# Reshaping a nanobody against a galactanase

The target was arabinogalactan endo-beta-1,4-galactanase from Lactobacillaceae, possibly a single domain of it.

Target sequence: MQTGFQYIGDQHKTVYYNAQGQMLYGQQHLNGHWYLFDTVTFLMKTGFQYIANQHKIVYYNNNGQMLYGFQKIKGKTYHFNTQIGARI

Starting nanobody, numbered sequentially along the chain: QVQLQESGGGLVQAGGSLRLSCAASGSTSNINEMGWYRQAPGKQRELLASITSGGRAMYADSVKDRFTISRDNAKNTVYLQINSLKPEDTAVYYCNSTVLRNPFTEDVYWGQGTQVTVSS

Predicted complex (target, then binder):
């Protein structure tokens, strides 16, 4: 039974299994960090993402973790709300 | 609903200093951050500094050695001390505020801005 973060190499994606072996999707708070998993493919998302039901743009680093505060991304400095990660 | 009023702008000689103020009024109890931006004619709005309600300050690299953000929680006011001013600092300076509606969402409020003009 798979648990935790798993790289599925033949699909080139990262997913997360809960303690019951189920793949998680949507917004997930894991190990002190917020992540986003696609609701159809279960793929961990990275980069800028629009969270429609919260009306905000957020950024997930290459480890899938939401970033906060002032962040330099491809040479430009962005301001993400320090508590909710919303790009200001 | 939060209203923001900037003040303290004006004309200053190169090398001089100004202290900008931004007073918040209205429903201010859930303000989580207040920040300063500027916009020169024909340019995009530029992030300068932000400060949380707990007093943690953040600065853009371009200004962190010349500008200081601070806050007076009793007055719901933030300040931007801008030192060693250069003609390229000429811009309208805007204050903003974020208010958390719930643990996941915010409203953002902007002031009308205050003009800073730096003569050579």
């Amino acid at each position: 039974m798979q648990t935790g973060f798993q790289y599925i190499g033949d699909q080139h994606k990262t997913v997360y299994y809960n303690a019951q072996g189920q793949m998680l999707y949507g917004q997930q708070h894991l190990n002190g960090h917020w992540y986003l998993f696609d609701t159809v493919t279960f793929l961990m998302k990275t980069g800028f993402q629009y969270i429609a039901n919260q009306h905000k743009i957020v950024y997930y680093n290459n480890n899938g973790q939401m970033l906060y505060g002032f962040q330099k991304i491809k040479g430009k400095t962005y301001h993400f709300n320090t508590q909710i990660g919303a790009r200001i | 609903q939060v209203q923001l009023q900037e003040s303290g702008g004006g004309l200053v000689q190169a090398g001089g200093s100004l202290r900008l103020s931004c007073a918040a009024s209205g429903s201010t109890s859930n303000i989580n951050e207040m920040g300063w931006y500027r916009q020169a004619p024909g340019k995009q709005r530029e992030l300068l500094a932000s400060i949380t309600s707990g007093g943690r300050a953040m600065y853009a690299d371009s200004v962190k050695d010349r500008f200081t953000i601070s806050r007076d929680n009793a007055k719901n006011t933030v300040y931007l001390q801008i030192n060693s001013l250069k003609p390229e600092d000429t811009a309208v300076y805007y204050c903003n505020s974020t208010v958390l509606r719930n643990p996941f969402t915010e409203d953002v409020y902007w002031g009308q801005g205050t003009q800073v003009t730096v003569s050579s």

All structures here were computed, and the changes in binding reflect a model's assessment of each variant's interface rather than measurements.

## CDR3 and CDR2

Incorporating T52Q+F104T+E106Y was predicted to reduce affinity. In the starting binder, Thr52 in CDR2 rested against the target's Thr82, while Phe104 in CDR3 met the target's Trp34 and Gln54. The binder's Glu106 lay along the target's Asn81, Ile84 and Ala86, hydrogen-bonding to Asn81. The variant could not be placed reliably, so its new contacts were unknown and no single replacement could be blamed.

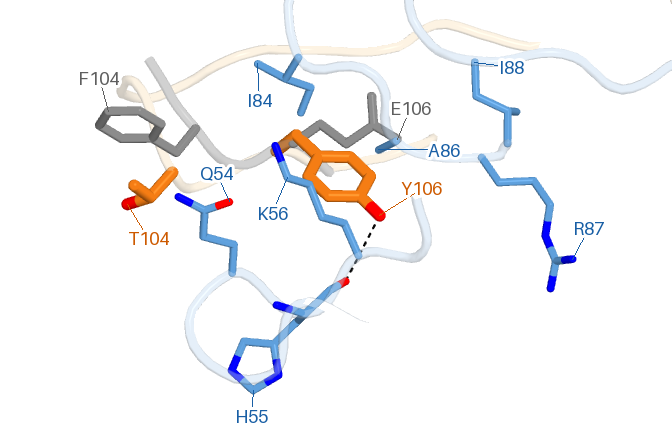
E106Y and F104T near the target's Gln54, Lys56, Ile84 and Ala86, with old side chains in gray, new ones in orange and target residues in blue. Throughout, dashed lines are the polar contacts of just the one model drawn; the discussion ignores those that don't recur across predictions.

T105M improved predicted affinity for the target. Thr105 in the binder's CDR3 had touched the target's Gln54, and methionine kept that contact while also reaching His55. Its longer, flexible side chain probably covered surface that a short, branched threonine could not. This design became the running best.

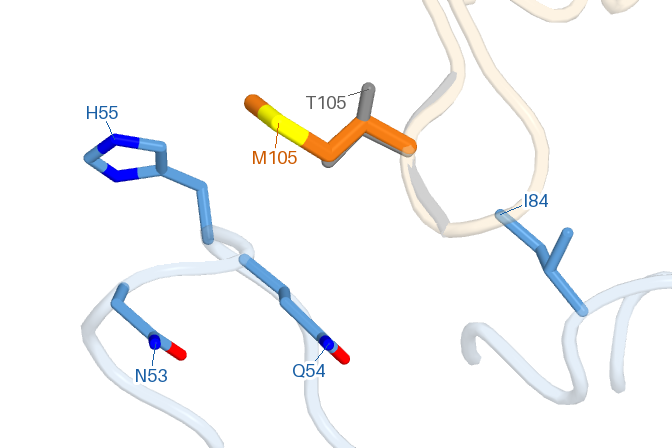
T105M beside the target's Gln54 and His55.

The takeaway for F104E was that modelled binding deteriorated sharply. Besides nestling against the target's Trp34 and Gln54, the binder's Phe104 had formed a backbone hydrogen bond to Lys56. With glutamate there, the model found no convincing arrangement of the complex. Glutamate could in principle make the same backbone bond, so the likelier problem was trading a broad, nonpolar ring for a charged group that prefers water.

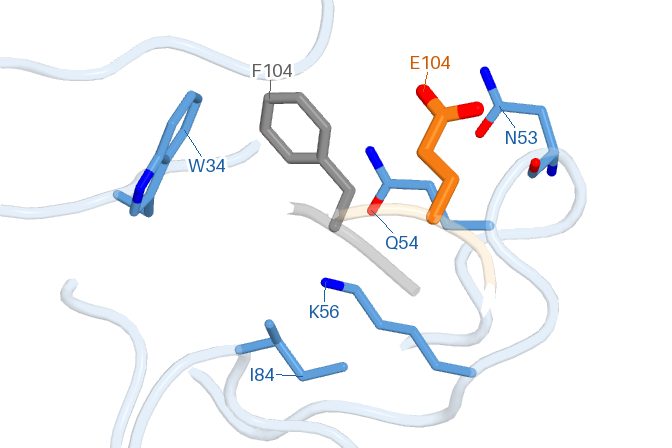
F104E laid onto the earlier design's pose, near the target's Trp34, Gln54 and Lys56.

When R56K was introduced into the binder, binding was predicted to stay about the same. Arg56 in CDR2 had only grazed the target's Thr82, and lysine made no lasting contact. The replacement preserved the positive charge and gave up very little, but it was not carried forward.

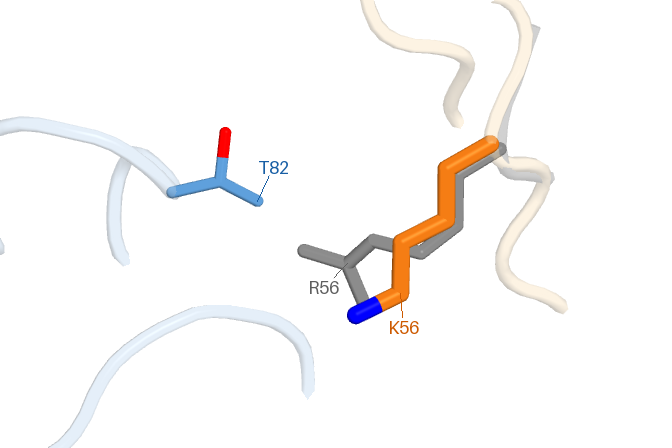
R56K near the target's Thr82.

With S50G+T98Q+E106I, the binder appeared to bind more tightly in the model. In CDR2, Gly50 only brushed the target's Phe70, where serine had made fuller contact. In CDR3, Gln98 retained threonine's hydrogen bond to the target's Asn81 and its contact with Ile88. Ile106 gave up glutamate's hydrogen bond to Asn81 but still lay against Asn81, Ile84 and Ala86, a partly nonpolar patch that plausibly suited it.

Elsewhere, the binder's Asn32 gained a hydrogen bond to the target's Gln83, and the binder's Leu100 lost touch with the target's Ile84. The credit could not be divided among the three replacements, and all entered the running best.

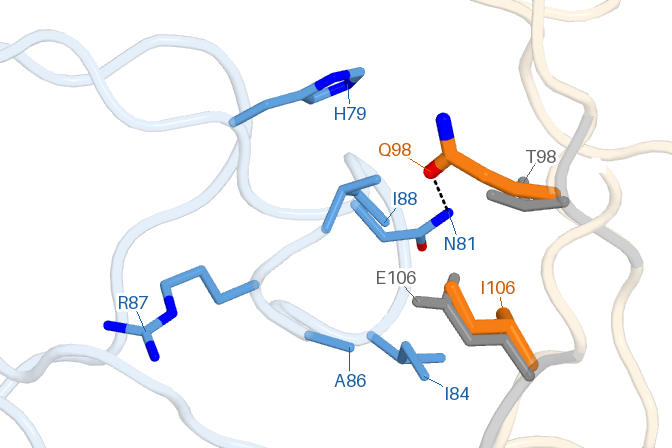
E106I and T98Q among the target's Asn81, Ile84, Ala86 and Ile88.

## The three loops and the interface rim

Incorporating S53Y left predicted affinity essentially unaltered. Neither serine nor tyrosine at this CDR2 position made steady contact with the target, so the added ring apparently had nothing to lean on. The running best kept serine.

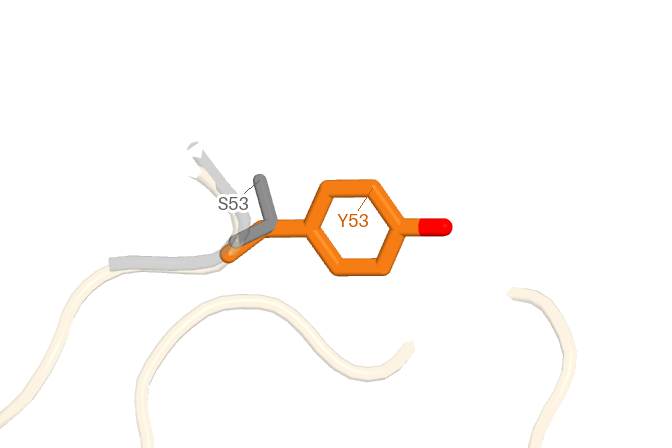
S53Y, with no target residue close enough to be drawn.

T52G+Y59F+V108P greatly weakened predicted affinity. Glycine removed the contact between the binder's Thr52 and the target's Thr82, and proline removed that between the binder's Val108 and the target's Ile88. Phe59 in CDR2 skimmed the target's Phe70 just as tyrosine had.

The binder's Phe104 also lost its hold on the target's Trp34 and Lys56. New contacts from the binder's Glu33 to the target's Asn81, and from Met58 to the target's Gly69, did not compensate. Proline restricts the backbone and may have reshaped CDR3, although it was not tested alone.

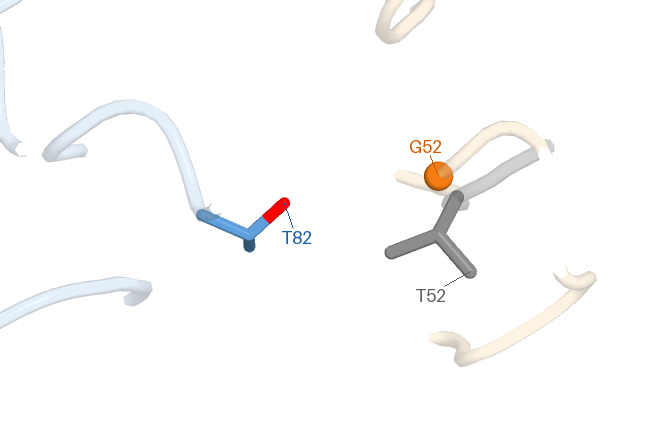
T52G next to the target's Thr82.

For T28I, computed binding held steady. This position in the binder's CDR1 stayed clear of the target with either side chain, so making it more hydrophobic offered no evident benefit. The replacement was set aside.

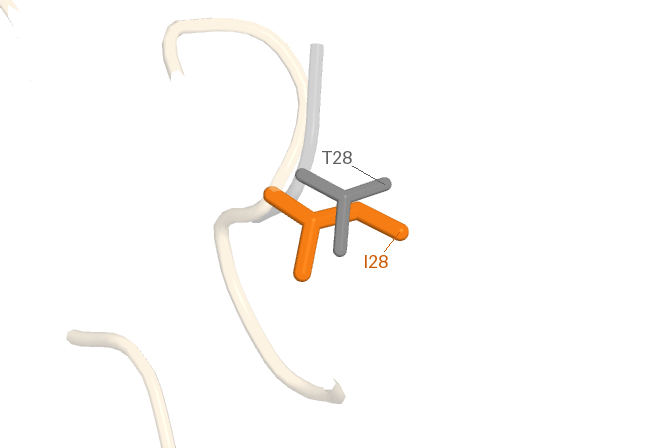
T28I, with no target residue within drawing range.

Once Y59D+L100T+I106A was introduced, binding was expected to weaken severely. The binder's Tyr59 had lightly touched the target's Phe70, its Leu100 had met Gln83, and its Ile106 had covered Asn81, Ile84 and Ala86. The variant yielded no dependable pose. Every replacement shrank a side chain, so lost nonpolar surface was a reasonable suspect, as was the new charge at position 59.

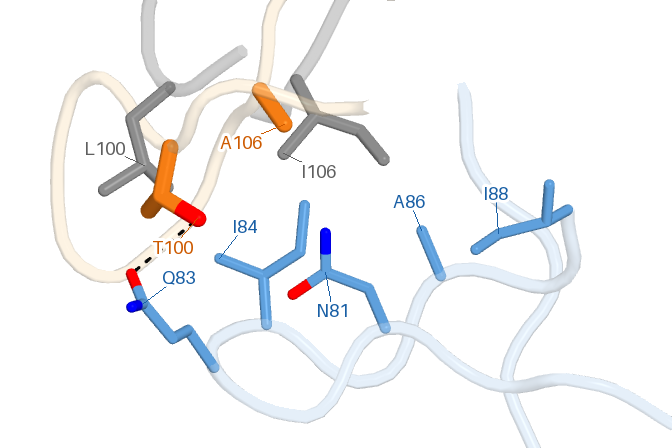
I106A and L100T near the target's Asn81, Gln83, Ile84 and Ala86.

With N32H+Q98W, the modelled binder appeared to bind far less tightly. Asn32 in CDR1 and Gln98 in CDR3 had both hydrogen-bonded to the target's Asn81, with Asn32 also bonding to Gln83 and Gln98 touching Ile88. The model could not settle on a bound structure. Replacing two slim amides with rigid rings may have crowded this polar spot.

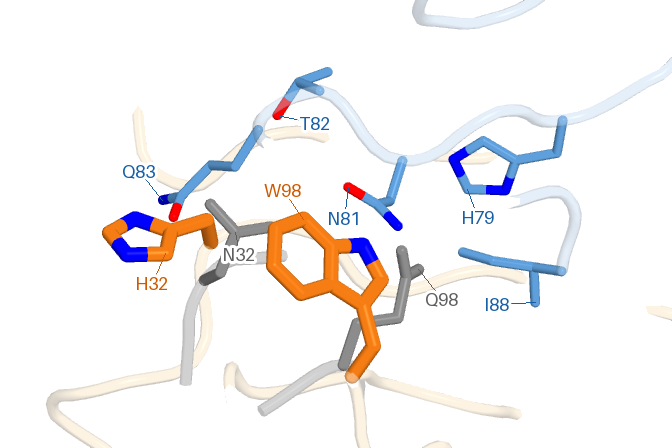
Q98W and N32H around the target's Asn81, Gln83 and Ile88.

Incorporating T28I+S53Y made no real difference to predicted affinity. Both binder positions remained out of steady contact with the target, as they had when changed separately. The running best stayed as it was.

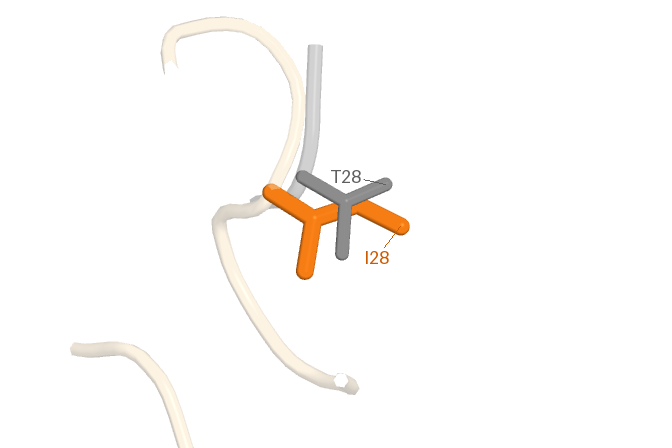
T28I in the paired design, with no target residue near enough to show.

## The target's stretch from Phe70 to Ile84

E33A+G50L+Y59L caused a large drop in predicted affinity. Glu33 in the binder's CDR1 had hydrogen-bonded to the target's His79 and Thr82, including the Thr82 backbone, and an alanine side chain can make no such bonds. The binder's Gly50 and Tyr59 had been only in glancing contact with the target's Phe70. No trustworthy pose emerged, leaving both the lost polar anchor and the added bulk at position 50 as possible causes.

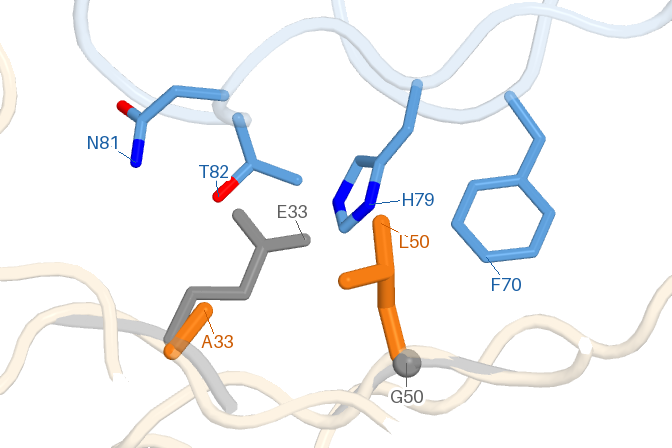
E33A and G50L laid onto the earlier design's pose, near the target's Phe70, His79 and Thr82.

The takeaway for T52E+R56Q+L100F was that modelled binding declined. The binder's Glu52 still met the target's Thr82, and its position 56 had no steady contact before or after. Phe100 in CDR3 reached the target's Ile84 as well as Gln83.

However, the binder's Asn32 lost its hydrogen bond to Gln83, and its Phe104 parted from the target's Trp34 and Lys56. A local gain thus came with losses elsewhere, perhaps because the larger ring nudged CDR3 out of place.

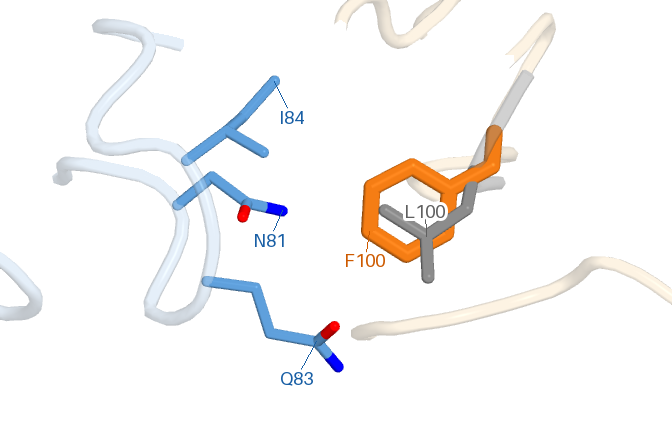
L100F beside the target's Asn81, Gln83 and Ile84.

When T28I+V99Q was introduced, binding was predicted to improve. Neither position made steady contact with the target, before or after. Instead, other binder residues found new partners: Ile31 met the target's Gln83, Glu33 settled against Asn81, and the framework's Leu47 reached Thr77. Meanwhile, the binder's Asn32 lost its hydrogen bonds to the target's Asn81 and Gln83, and the framework's Tyr37 lost its bond to His79.

Since T28I alone had been neutral, V99Q in CDR3 was the likelier contributor, possibly through loop shape, though the contacts did not explain the gain. Both replacements joined the running best.

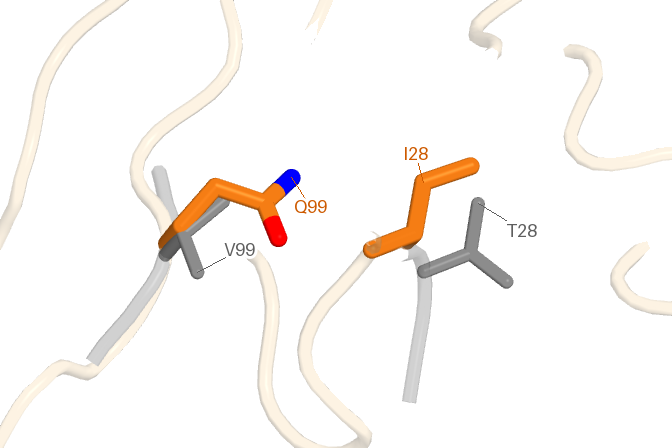
T28I and V99Q, with no target residue close enough to appear.

## The CDR3 tip and the CDR2 face

With G50L+F104Y+M105L, the binder appeared much more loosely bound in the prediction. Its Leu50 pressed against the target's Phe70 and His79, and its Tyr37 regained the bond to His79. Yet the binder's Glu33 sat less snugly against His79, and its Leu47 lost the target's Thr77 and Tyr78, suggesting that leucine displaced its neighbors.

In CDR3, Tyr104 and Leu105 both touched only the target's Gln54, giving up Trp34, Lys56 and His55. Even chemically conservative replacements thus came with a thinner interface, although their effects could not be separated from G50L.

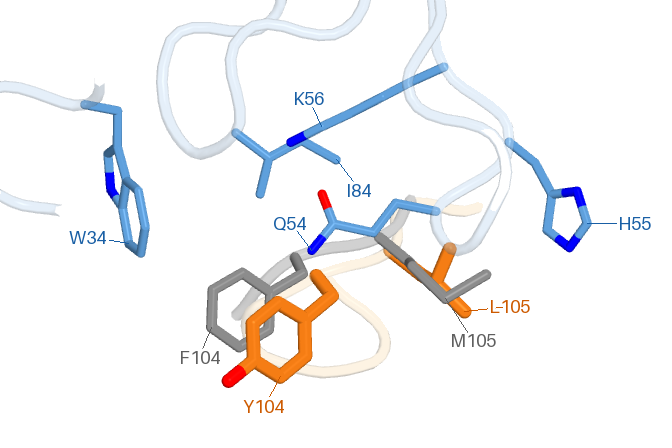
F104Y and M105L near the target's Trp34, Gln54, His55 and Lys56.

Incorporating E33V+G50L+F104P cut predicted affinity drastically. Valine removed the binder's carboxylate that had bonded to the target's His79 and Thr82, and leucine again added bulk near the target's Phe70. Proline took away the aromatic ring that had faced the target's Trp34 and constrained the CDR3 backbone. With no credible pose, the individual costs remained unknown.

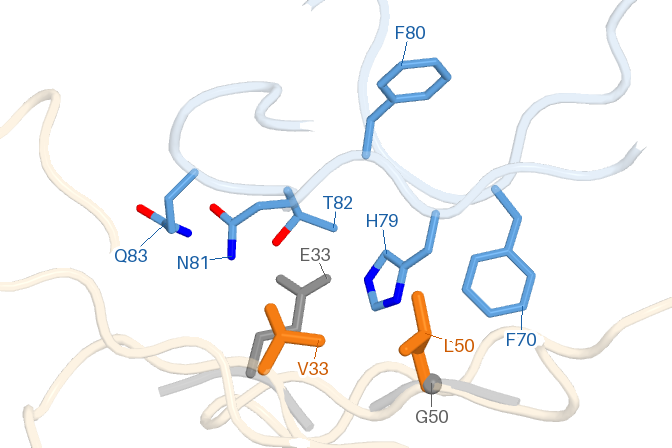
E33V and G50L laid onto the earlier design's pose, beside the target's Phe70, His79, Asn81 and Thr82.

R56L+M58T weakened predicted affinity considerably. In CDR2, Met58 had spanned the target's Phe70 and Thr82, whereas the shorter threonine reached only Phe70. Leu56 lost arginine's faint contact with Thr82.

The binder's Ile31, Glu33 and Leu47 also shed their recently gained contacts, and restored interactions from its Asn32, Tyr37 and Leu100 did not make up for this. Because lysine at position 56 had been tolerated without any steady contact, M58T seemed the likelier cause, though losing the positive charge could also have mattered.

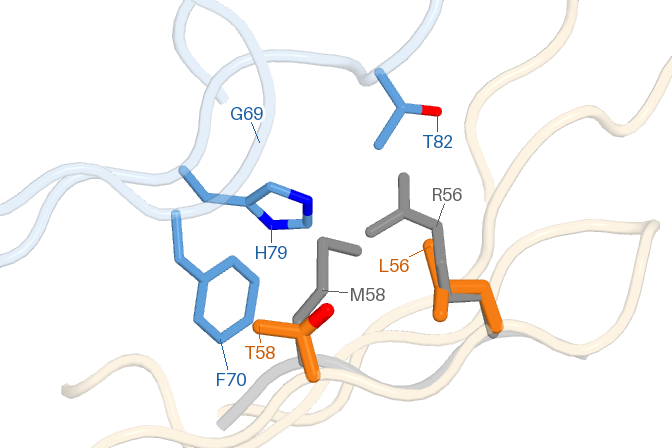
M58T and R56L near the target's Phe70, His79 and Thr82.

## The whole interface

The best design overall carried T28I+S50G+T98Q+V99Q+T105M+E106I. It was predicted to bind far better than the starting nanobody, with a confidently modelled interface.

Final sequence: QVQLQESGGGLVQAGGSLRLSCAASGSISNINEMGWYRQAPGKQRELLAGITSGGRAMYADSVKDRFTISRDNAKNTVYLQINSLKPEDTAVYYCNSQQLRNPFMIDVYWGQGTQVTVSS

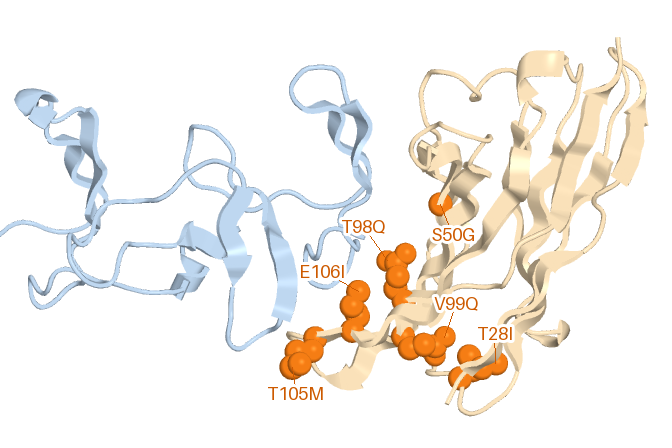
The final complex, with the target in pale blue, the binder in pale orange and side chains that differ from the start as orange spheres.

The predictions favored a polar center surrounded by well-fitted nonpolar side chains. At the center, the binder's Glu33 hydrogen-bonded to the target's His79 and Thr82, and its Gln98 to Asn81. In CDR3, the clearest preferences, each tested by a single replacement, were phenylalanine at 104 against the target's Trp34 and Gln54, and long, flexible methionine at 105 reaching His55. Isoleucine at 106 appeared to suit the target's Ile84 and Ala86.

Around the target's Phe70 and Thr82, the favored binder kept hydrophobic Leu47 and Met58, compact Thr52 and a very small residue at 50. Its Ile31 met the target's Gln83 and its framework Trp110 met Ile88. Glutamine at 99 may have helped indirectly, while replacements at 28 and 53 did little on their own.

Above all, the predictions argued against glutamate at binder position 104. From combined replacements, and so with less certainty, they also disfavored removing Glu33, leucine at 50, rings at 32 and 98, shortening 58 or 106, and proline in CDR3.